Researcher: The target is threonine--tRNA ligase, with this sequence: MIHRAILGSVERMLAILAENYAGKWPFWLSPFQVMVIPTGASTEDYAKEVQRIIHEHGFMVDVDTDQGTTFSKKIRKAQLAQYNFILVVGDREKQNSTVNIRTRDSKQHGERSLTELVSRLSELCESRVRNAEEVF

The starting nanobody is: QVQLQESGGGLVQAGGSLRLSCAASGSLSSGPALGWYRQAPGKQREFVAISTRGFPVSAGSVKGRFTISRDNAKNTVYLQMNSLEPEDTAVYYCNVNQDWETYWGQGTQVTVSA

Predicted starting complex, target first:
Amino acid sequence: MIHRAILGSVERMLAILAENYAGKWPFWLSPFQVMVIPTGASTEDYAKEVQRIIHEHGFMVDVDTDQGTTFSKKIRKAQLAQYNFILVVGDREKQNSTVNIRTRDSKQHGERSLTELVSRLSELCESRVRNAEEVF
Amino acid sequence: QVQLQESGGGLVQAGGSLRLSCAASGSLSSGPALGWYRQAPGKQREFVAISTRGFPVSAGSVKGRFTISRDNAKNTVYLQMNSLEPEDTAVYYCNVNQDWETYWGQGTQVTVSA
């Protein structure tokens, strides 16, 4: 009885949170904080490196290296899945150790160093702002 | 307004170790993002290591060999470099991000000889 009730509580909590935010989680609560998308095969290794760095700093981060989808489709899929921040990494970003930052609402914050990126994500998480994508 | 000054660079044989220091003049916040970057001749400045919230992370190319740290009492950021290789030869730059600002040091030369 207790075991079944505990599992129901987690499922109920997830349903309440999802309903309250309509799938558009604030960054500090989001199960989909960051998605890293390479522009092509030549930047996949850098995209995985960026994902590792962000993951090791305690963020929920994924990388999309799916060979079966175009770059534009990867962006759209990440926006529909409501990732708070989408990091685009091309040859320029690989060479400069940077990322190009987009949001789920298509706002662009431009090219940022990895240090600046992690600093801002940490601040947004700690402050628990609701509009992280706008104030980045 | 934070000013950063790197030191501890120099000539070292391959397999050796160095510790770079970055002294901050001015107040570092309680939670700045601290970084080290390097630039070899003819190349762009590349990421080496970062720490925020006390979690040090190094670039894959130096993982296990280089570690970033901070001494709050001395207001100083460090890069411990072990098992140095000639490919690590570069000017090393310290970087701090806080309060919407990015601060860079002047750089310190590290040369690793065979």

Modeller: All structures and binding effects here are computed estimates, untested by experiment.

Researcher: What does S to I at binder position 58, in CDR2, do?

Modeller: The mutant ranks far lower than the start. S58 hydrogen-bonds through its backbone to target R52, while the mutant has no reliable pose. Branched isoleucine may disturb that backbone arrangement.

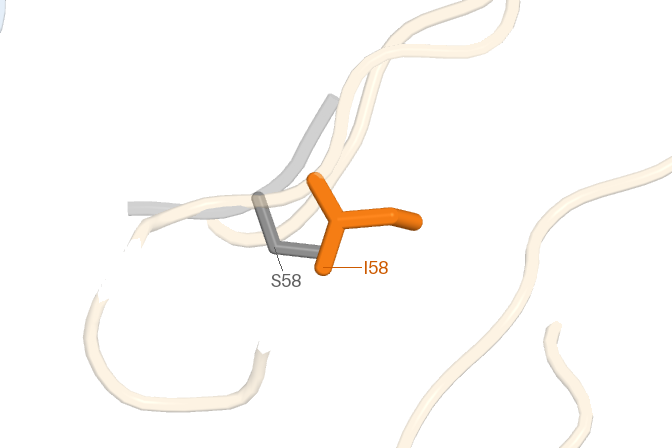
S to I at position 58, old side chain gray and new orange, with no target residue (blue in other close-ups) near enough to draw. Throughout, dashed lines are the polar contacts of just the one model drawn; a bond that most other predictions lack is treated as absent in the text.

Researcher: And A to S at position 33, in CDR1, with V to N at position 57, in CDR2?

Modeller: The calculation strongly disfavors the pair. Binder A33 rests against target T115 and S119, and binder V57 against target I53, E56 and H57. With both made polar, the binder cannot be placed confidently, and neither mutation can be blamed alone.

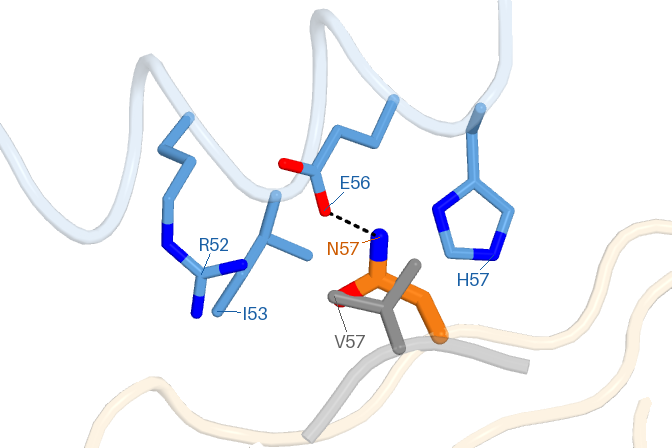
V to N at position 57, with target R52, I53, E56 and H57.

Researcher: What about F to L at position 55, in CDR2?

Modeller: Predicted affinity is higher, so L55 is kept. Phenylalanine only grazes target E56 and H57, whereas leucine packs against H57, perhaps because a smaller, flexible side chain fits more easily. Binder T52 gains a hydrogen bond to target H57, though binder N95 loses its bond to target T115.

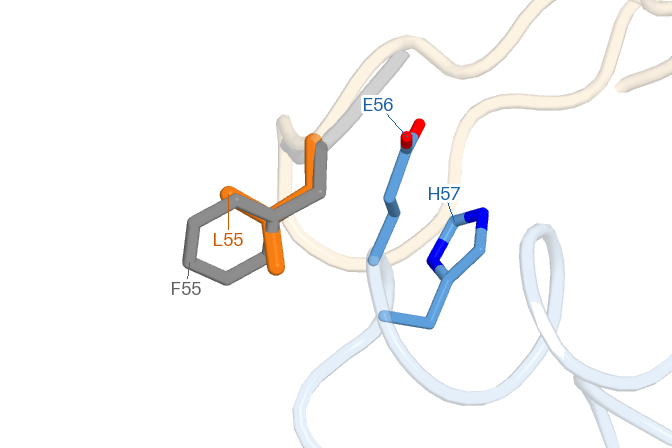
F to L at position 55, with target E56 and H57.

Researcher: How does N to A at position 97, in CDR3, fare?

Modeller: It ranks about level with the best design so far and is not kept. Alanine retains contact with target T115, loses E116 and adds a backbone hydrogen bond to S119. Hydrogen bonds also shift elsewhere, so gains and losses may cancel.

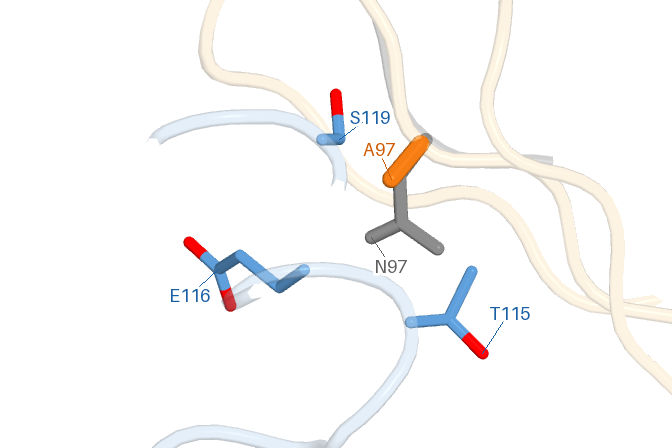
N to A at position 97, with target T115, E116 and S119.

Researcher: And N to G at position 95, also in CDR3?

Modeller: By the model, this mutant is far less likely to bind. N95 lies against target T115, and with glycine no dependable pose emerges. Removing the side chain may leave a gap or loosen the loop.

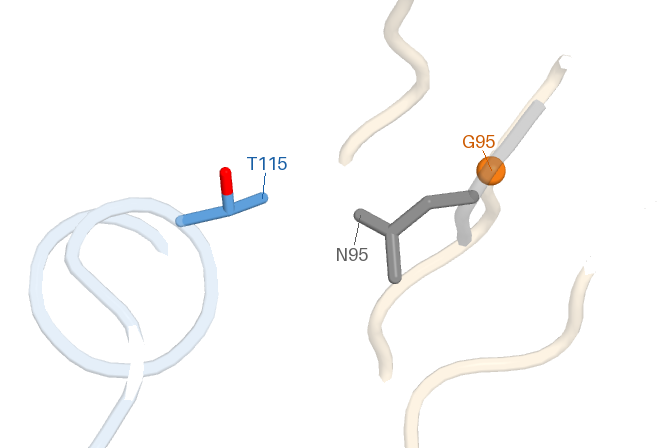
N to G at position 95, with target T115.

Researcher: What about A to V at position 33 with N to V at position 97?

Modeller: The pair ranks higher, and both carry forward. Binder V33 adds target T115 to its S119 contact, while binder V97 adds S119 to T115 and E116. Binder N95 and T102 gain hydrogen bonds to target T115 and E116 respectively, though CDR2 loses some packing. Compact nonpolar side chains seem to suit this helix surface, but the credit cannot be divided.

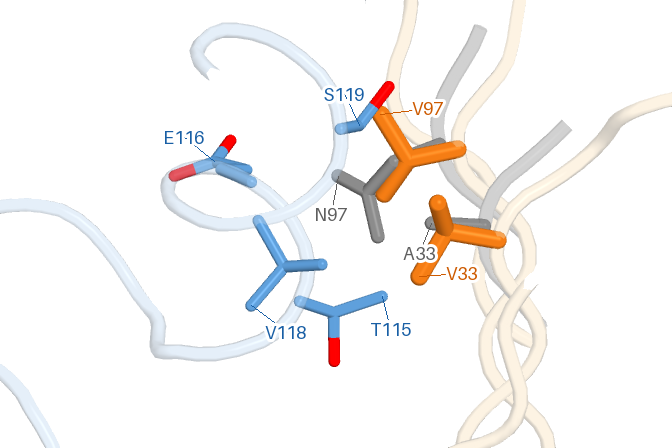
A to V at position 33 and N to V at position 97, with target T115, E116, V118 and S119.

Researcher: And I to Q at position 50, in CDR2?

Modeller: Predicted affinity is much lower. I50 sits against target H57, T115 and V118, and the mutant has no trustworthy placement. A polar amide probably suits this partly nonpolar patch poorly.

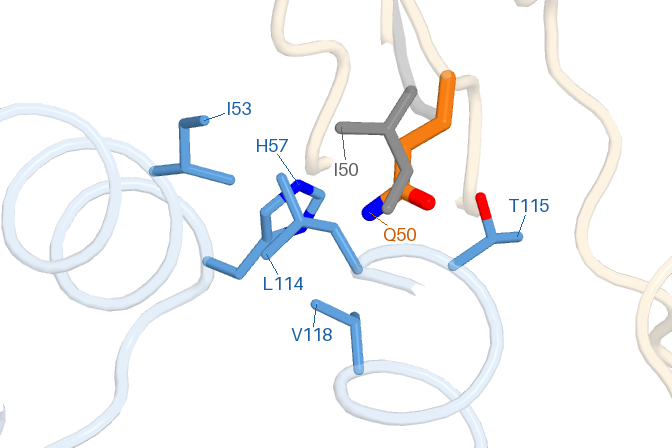
I to Q at position 50, overlaid on the earlier pose, with target I53, H57, L114, T115 and V118.

Researcher: What does T to S at position 52, in CDR2, do?

Modeller: The calculation favors it, making this the best design so far. Threonine hydrogen-bonds to target H57; serine packs against it instead, and binder L55 gains a backbone hydrogen bond to that histidine. Losing the methyl group may let the loop settle.

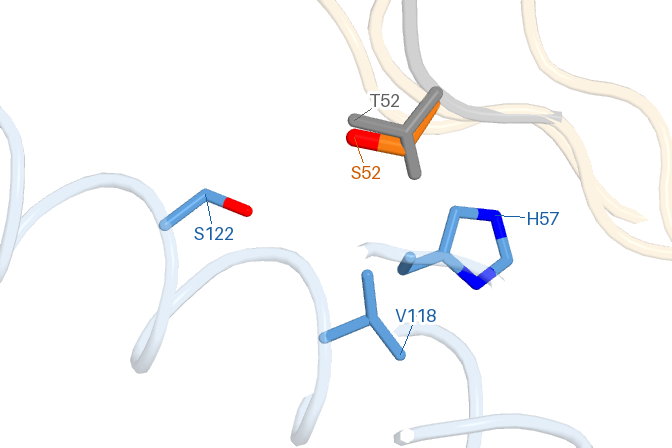
T to S at position 52, with target H57, V118 and S122.

Researcher: And S to K at position 52 with V to A at position 97?

Modeller: That mutant ranks lower. Lysine leaves target H57 for S122 and a salt bridge with E126, while alanine keeps only target T115. The hydrogen bonds from binder L55 and T102 disappear. The salt bridge apparently cannot offset the combined losses.

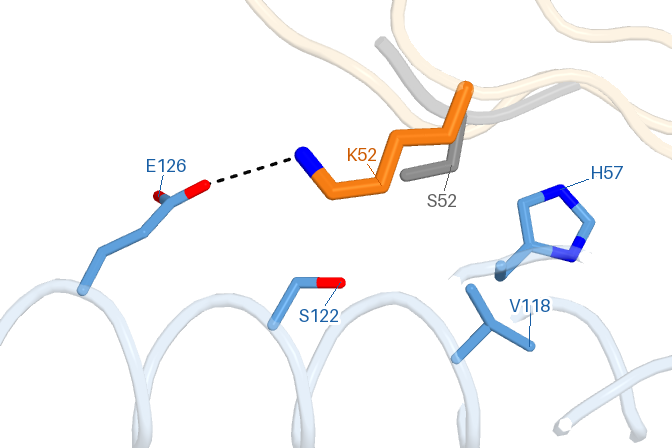
S to K at position 52, with target H57, V118, S122 and E126.

Researcher: How about R to I at position 53, in CDR2?

Modeller: It is strongly disfavored by the calculation. Binder R53 hydrogen-bonds to the backbone of target H57, whereas isoleucine finds no lasting contact. Binder S52 and L55 lose their H57 contacts too, suggesting that arginine steadies the loop.

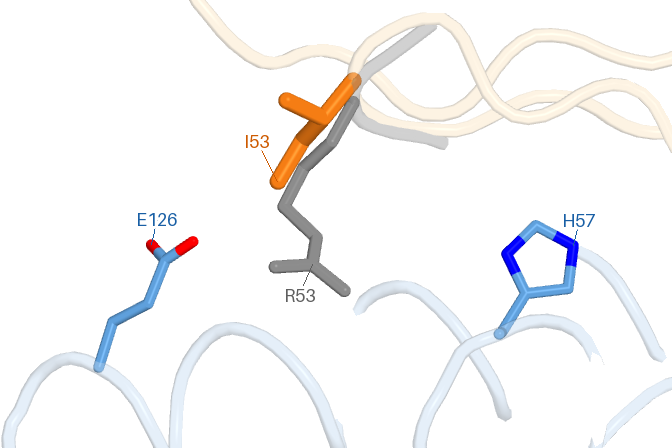
R to I at position 53, with target H57 and E126.

Researcher: And W to L at position 100, in CDR3?

Modeller: Predicted affinity is about unchanged, and W100 stays. Tryptophan covers target R120, E123, L124 and F136, while leucine reaches only R120. The contacts do not explain why that loss is tolerated.

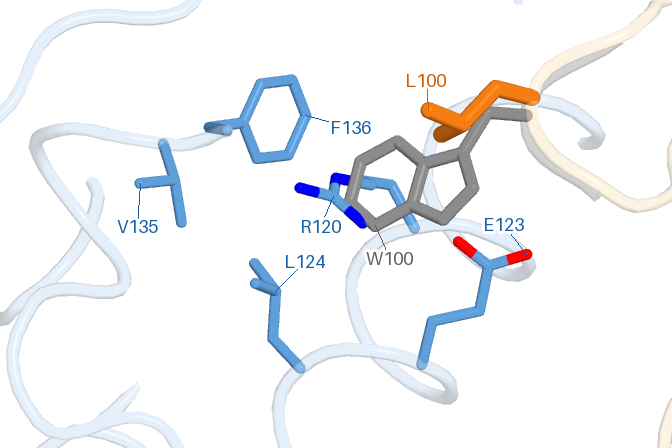
W to L at position 100, with target R120, E123, L124 and F136.

Researcher: What about V to M at position 57?

Modeller: It ranks about the same, so valine remains. The longer methionine adds target R52 to I53, E56 and H57, but binder S52 and L55 lose contacts with H57, possibly offsetting the gain.

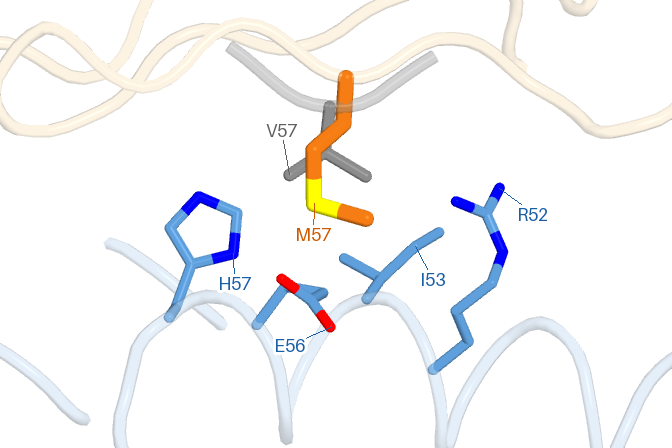
V to M at position 57, with target R52, I53, E56 and H57.

Researcher: And V to F at position 97?

Modeller: Binding is far less likely, by the model. Phenylalanine keeps valine's partners and adds target R120. However, binder I50 loses target V118, binder W100 loses packing with target E123, and binder T102 loses its bond to target E116. The bulky ring may push its neighbours out of place.

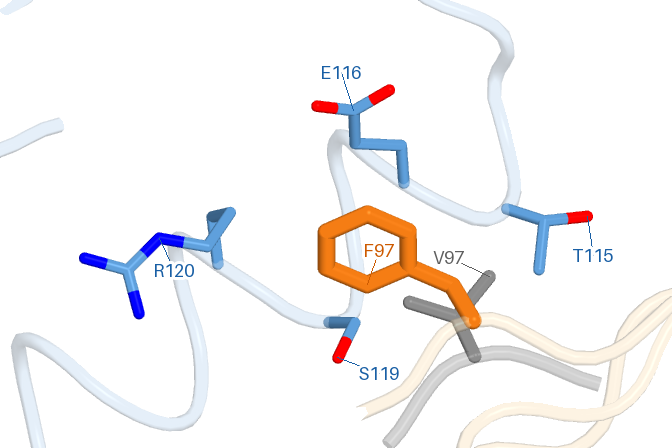
V to F at position 97, with target T115, E116, S119 and R120.

Researcher: What does N to R at position 95 do?

Modeller: The mutant ranks far lower. Asparagine both touches and hydrogen-bonds to target T115, while arginine yields no convincing pose. A long, charged side chain probably does not fit here.

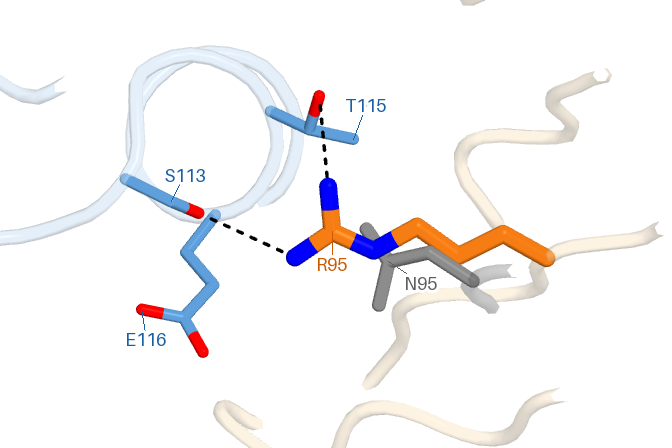
N to R at position 95, with target S113, T115 and E116.

Researcher: And S to P at position 51 with S to N at position 52, in CDR2?

Modeller: Predicted affinity falls sharply. Binder S51 only brushes target H57 and binder S52 packs against it; the mutant's placement is uncertain. Proline could distort the backbone or asparagine could crowd the loop, but their effects are not separated.

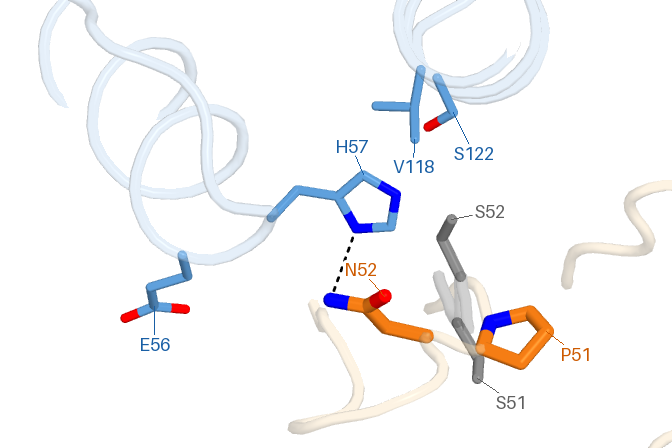
S to P at position 51 and S to N at position 52, with target E56, H57, V118 and S122.

Researcher: How about R to S at position 53 with V to T at position 97?

Modeller: The calculation heavily disfavors them. Serine loses arginine's bond to the target H57 backbone and scarcely reaches E126. Threonine keeps target E116 and S119 but loses T115. Either loss could matter, as could the contact binder V33 loses with target V118.

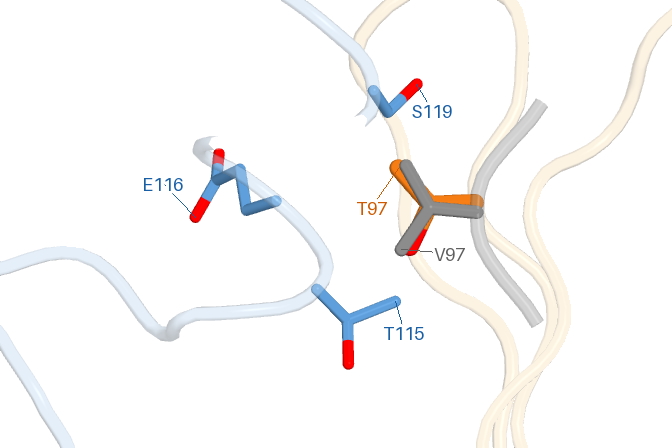
V to T at position 97, with target T115, E116 and S119.

Researcher: And V to S at position 57?

Modeller: It ranks higher and is kept. Valine's packing against target I53, E56 and H57 gives way to hydrogen bonds with E56 and H57. A small hydroxyl side chain plausibly suits these polar partners, even though binder S52 and L55 lose their H57 contacts.

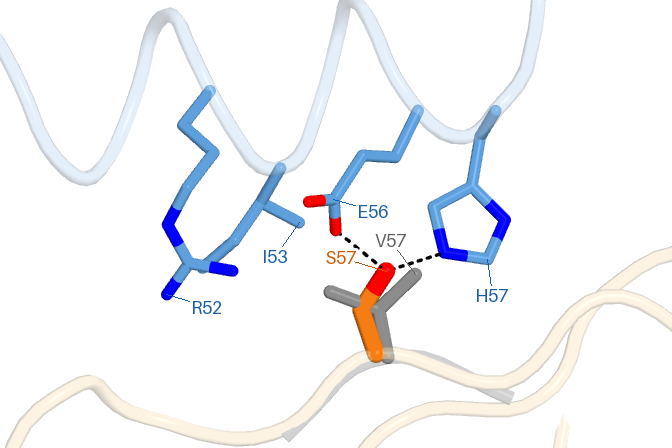
V to S at position 57, with target R52, I53, E56 and H57.

Researcher: Which design is best overall?

Modeller: The one carrying V33, S52, L55, S57 and V97. It ranks far above the start, with a confidently predicted interface: QVQLQESGGGLVQAGGSLRLSCAASGSLSSGPVLGWYRQAPGKQREFVAISSRGLPSSAGSVKGRFTISRDNAKNTVYLQMNSLEPEDTAVYYCNVVQDWETYWGQGTQVTVSA

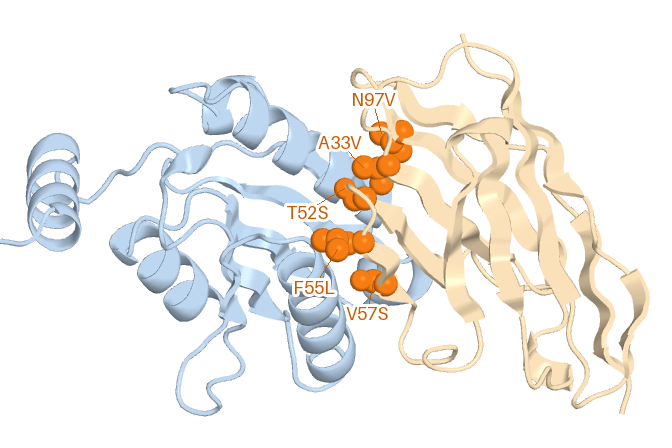
The final complex, with the target pale blue, the binder pale orange and side chains that differ from the start as orange spheres.

Researcher: What does this target want from a binder?

Modeller: Along the target helix bearing T115, E116, V118 and S119, the predictions favor moderately sized nonpolar side chains: binder I50, and V33 with V97. Binder Y37 and N95 add hydrogen bonds to T115. Around target E56 and H57, they favor serines at binder positions 52 and 57, leucine at 55, and R53 reaching the target backbone. Framework F47 contacts target I53 and L114, but like Y37 it is never varied. Binder position 100 tolerates leucine.

The predictions disfavor glutamine at binder position 50, isoleucine at 53 or 58, glycine or arginine at 95, and phenylalanine at 97. Extra bulk that gains a contact while displacing its neighbours brings no predicted benefit.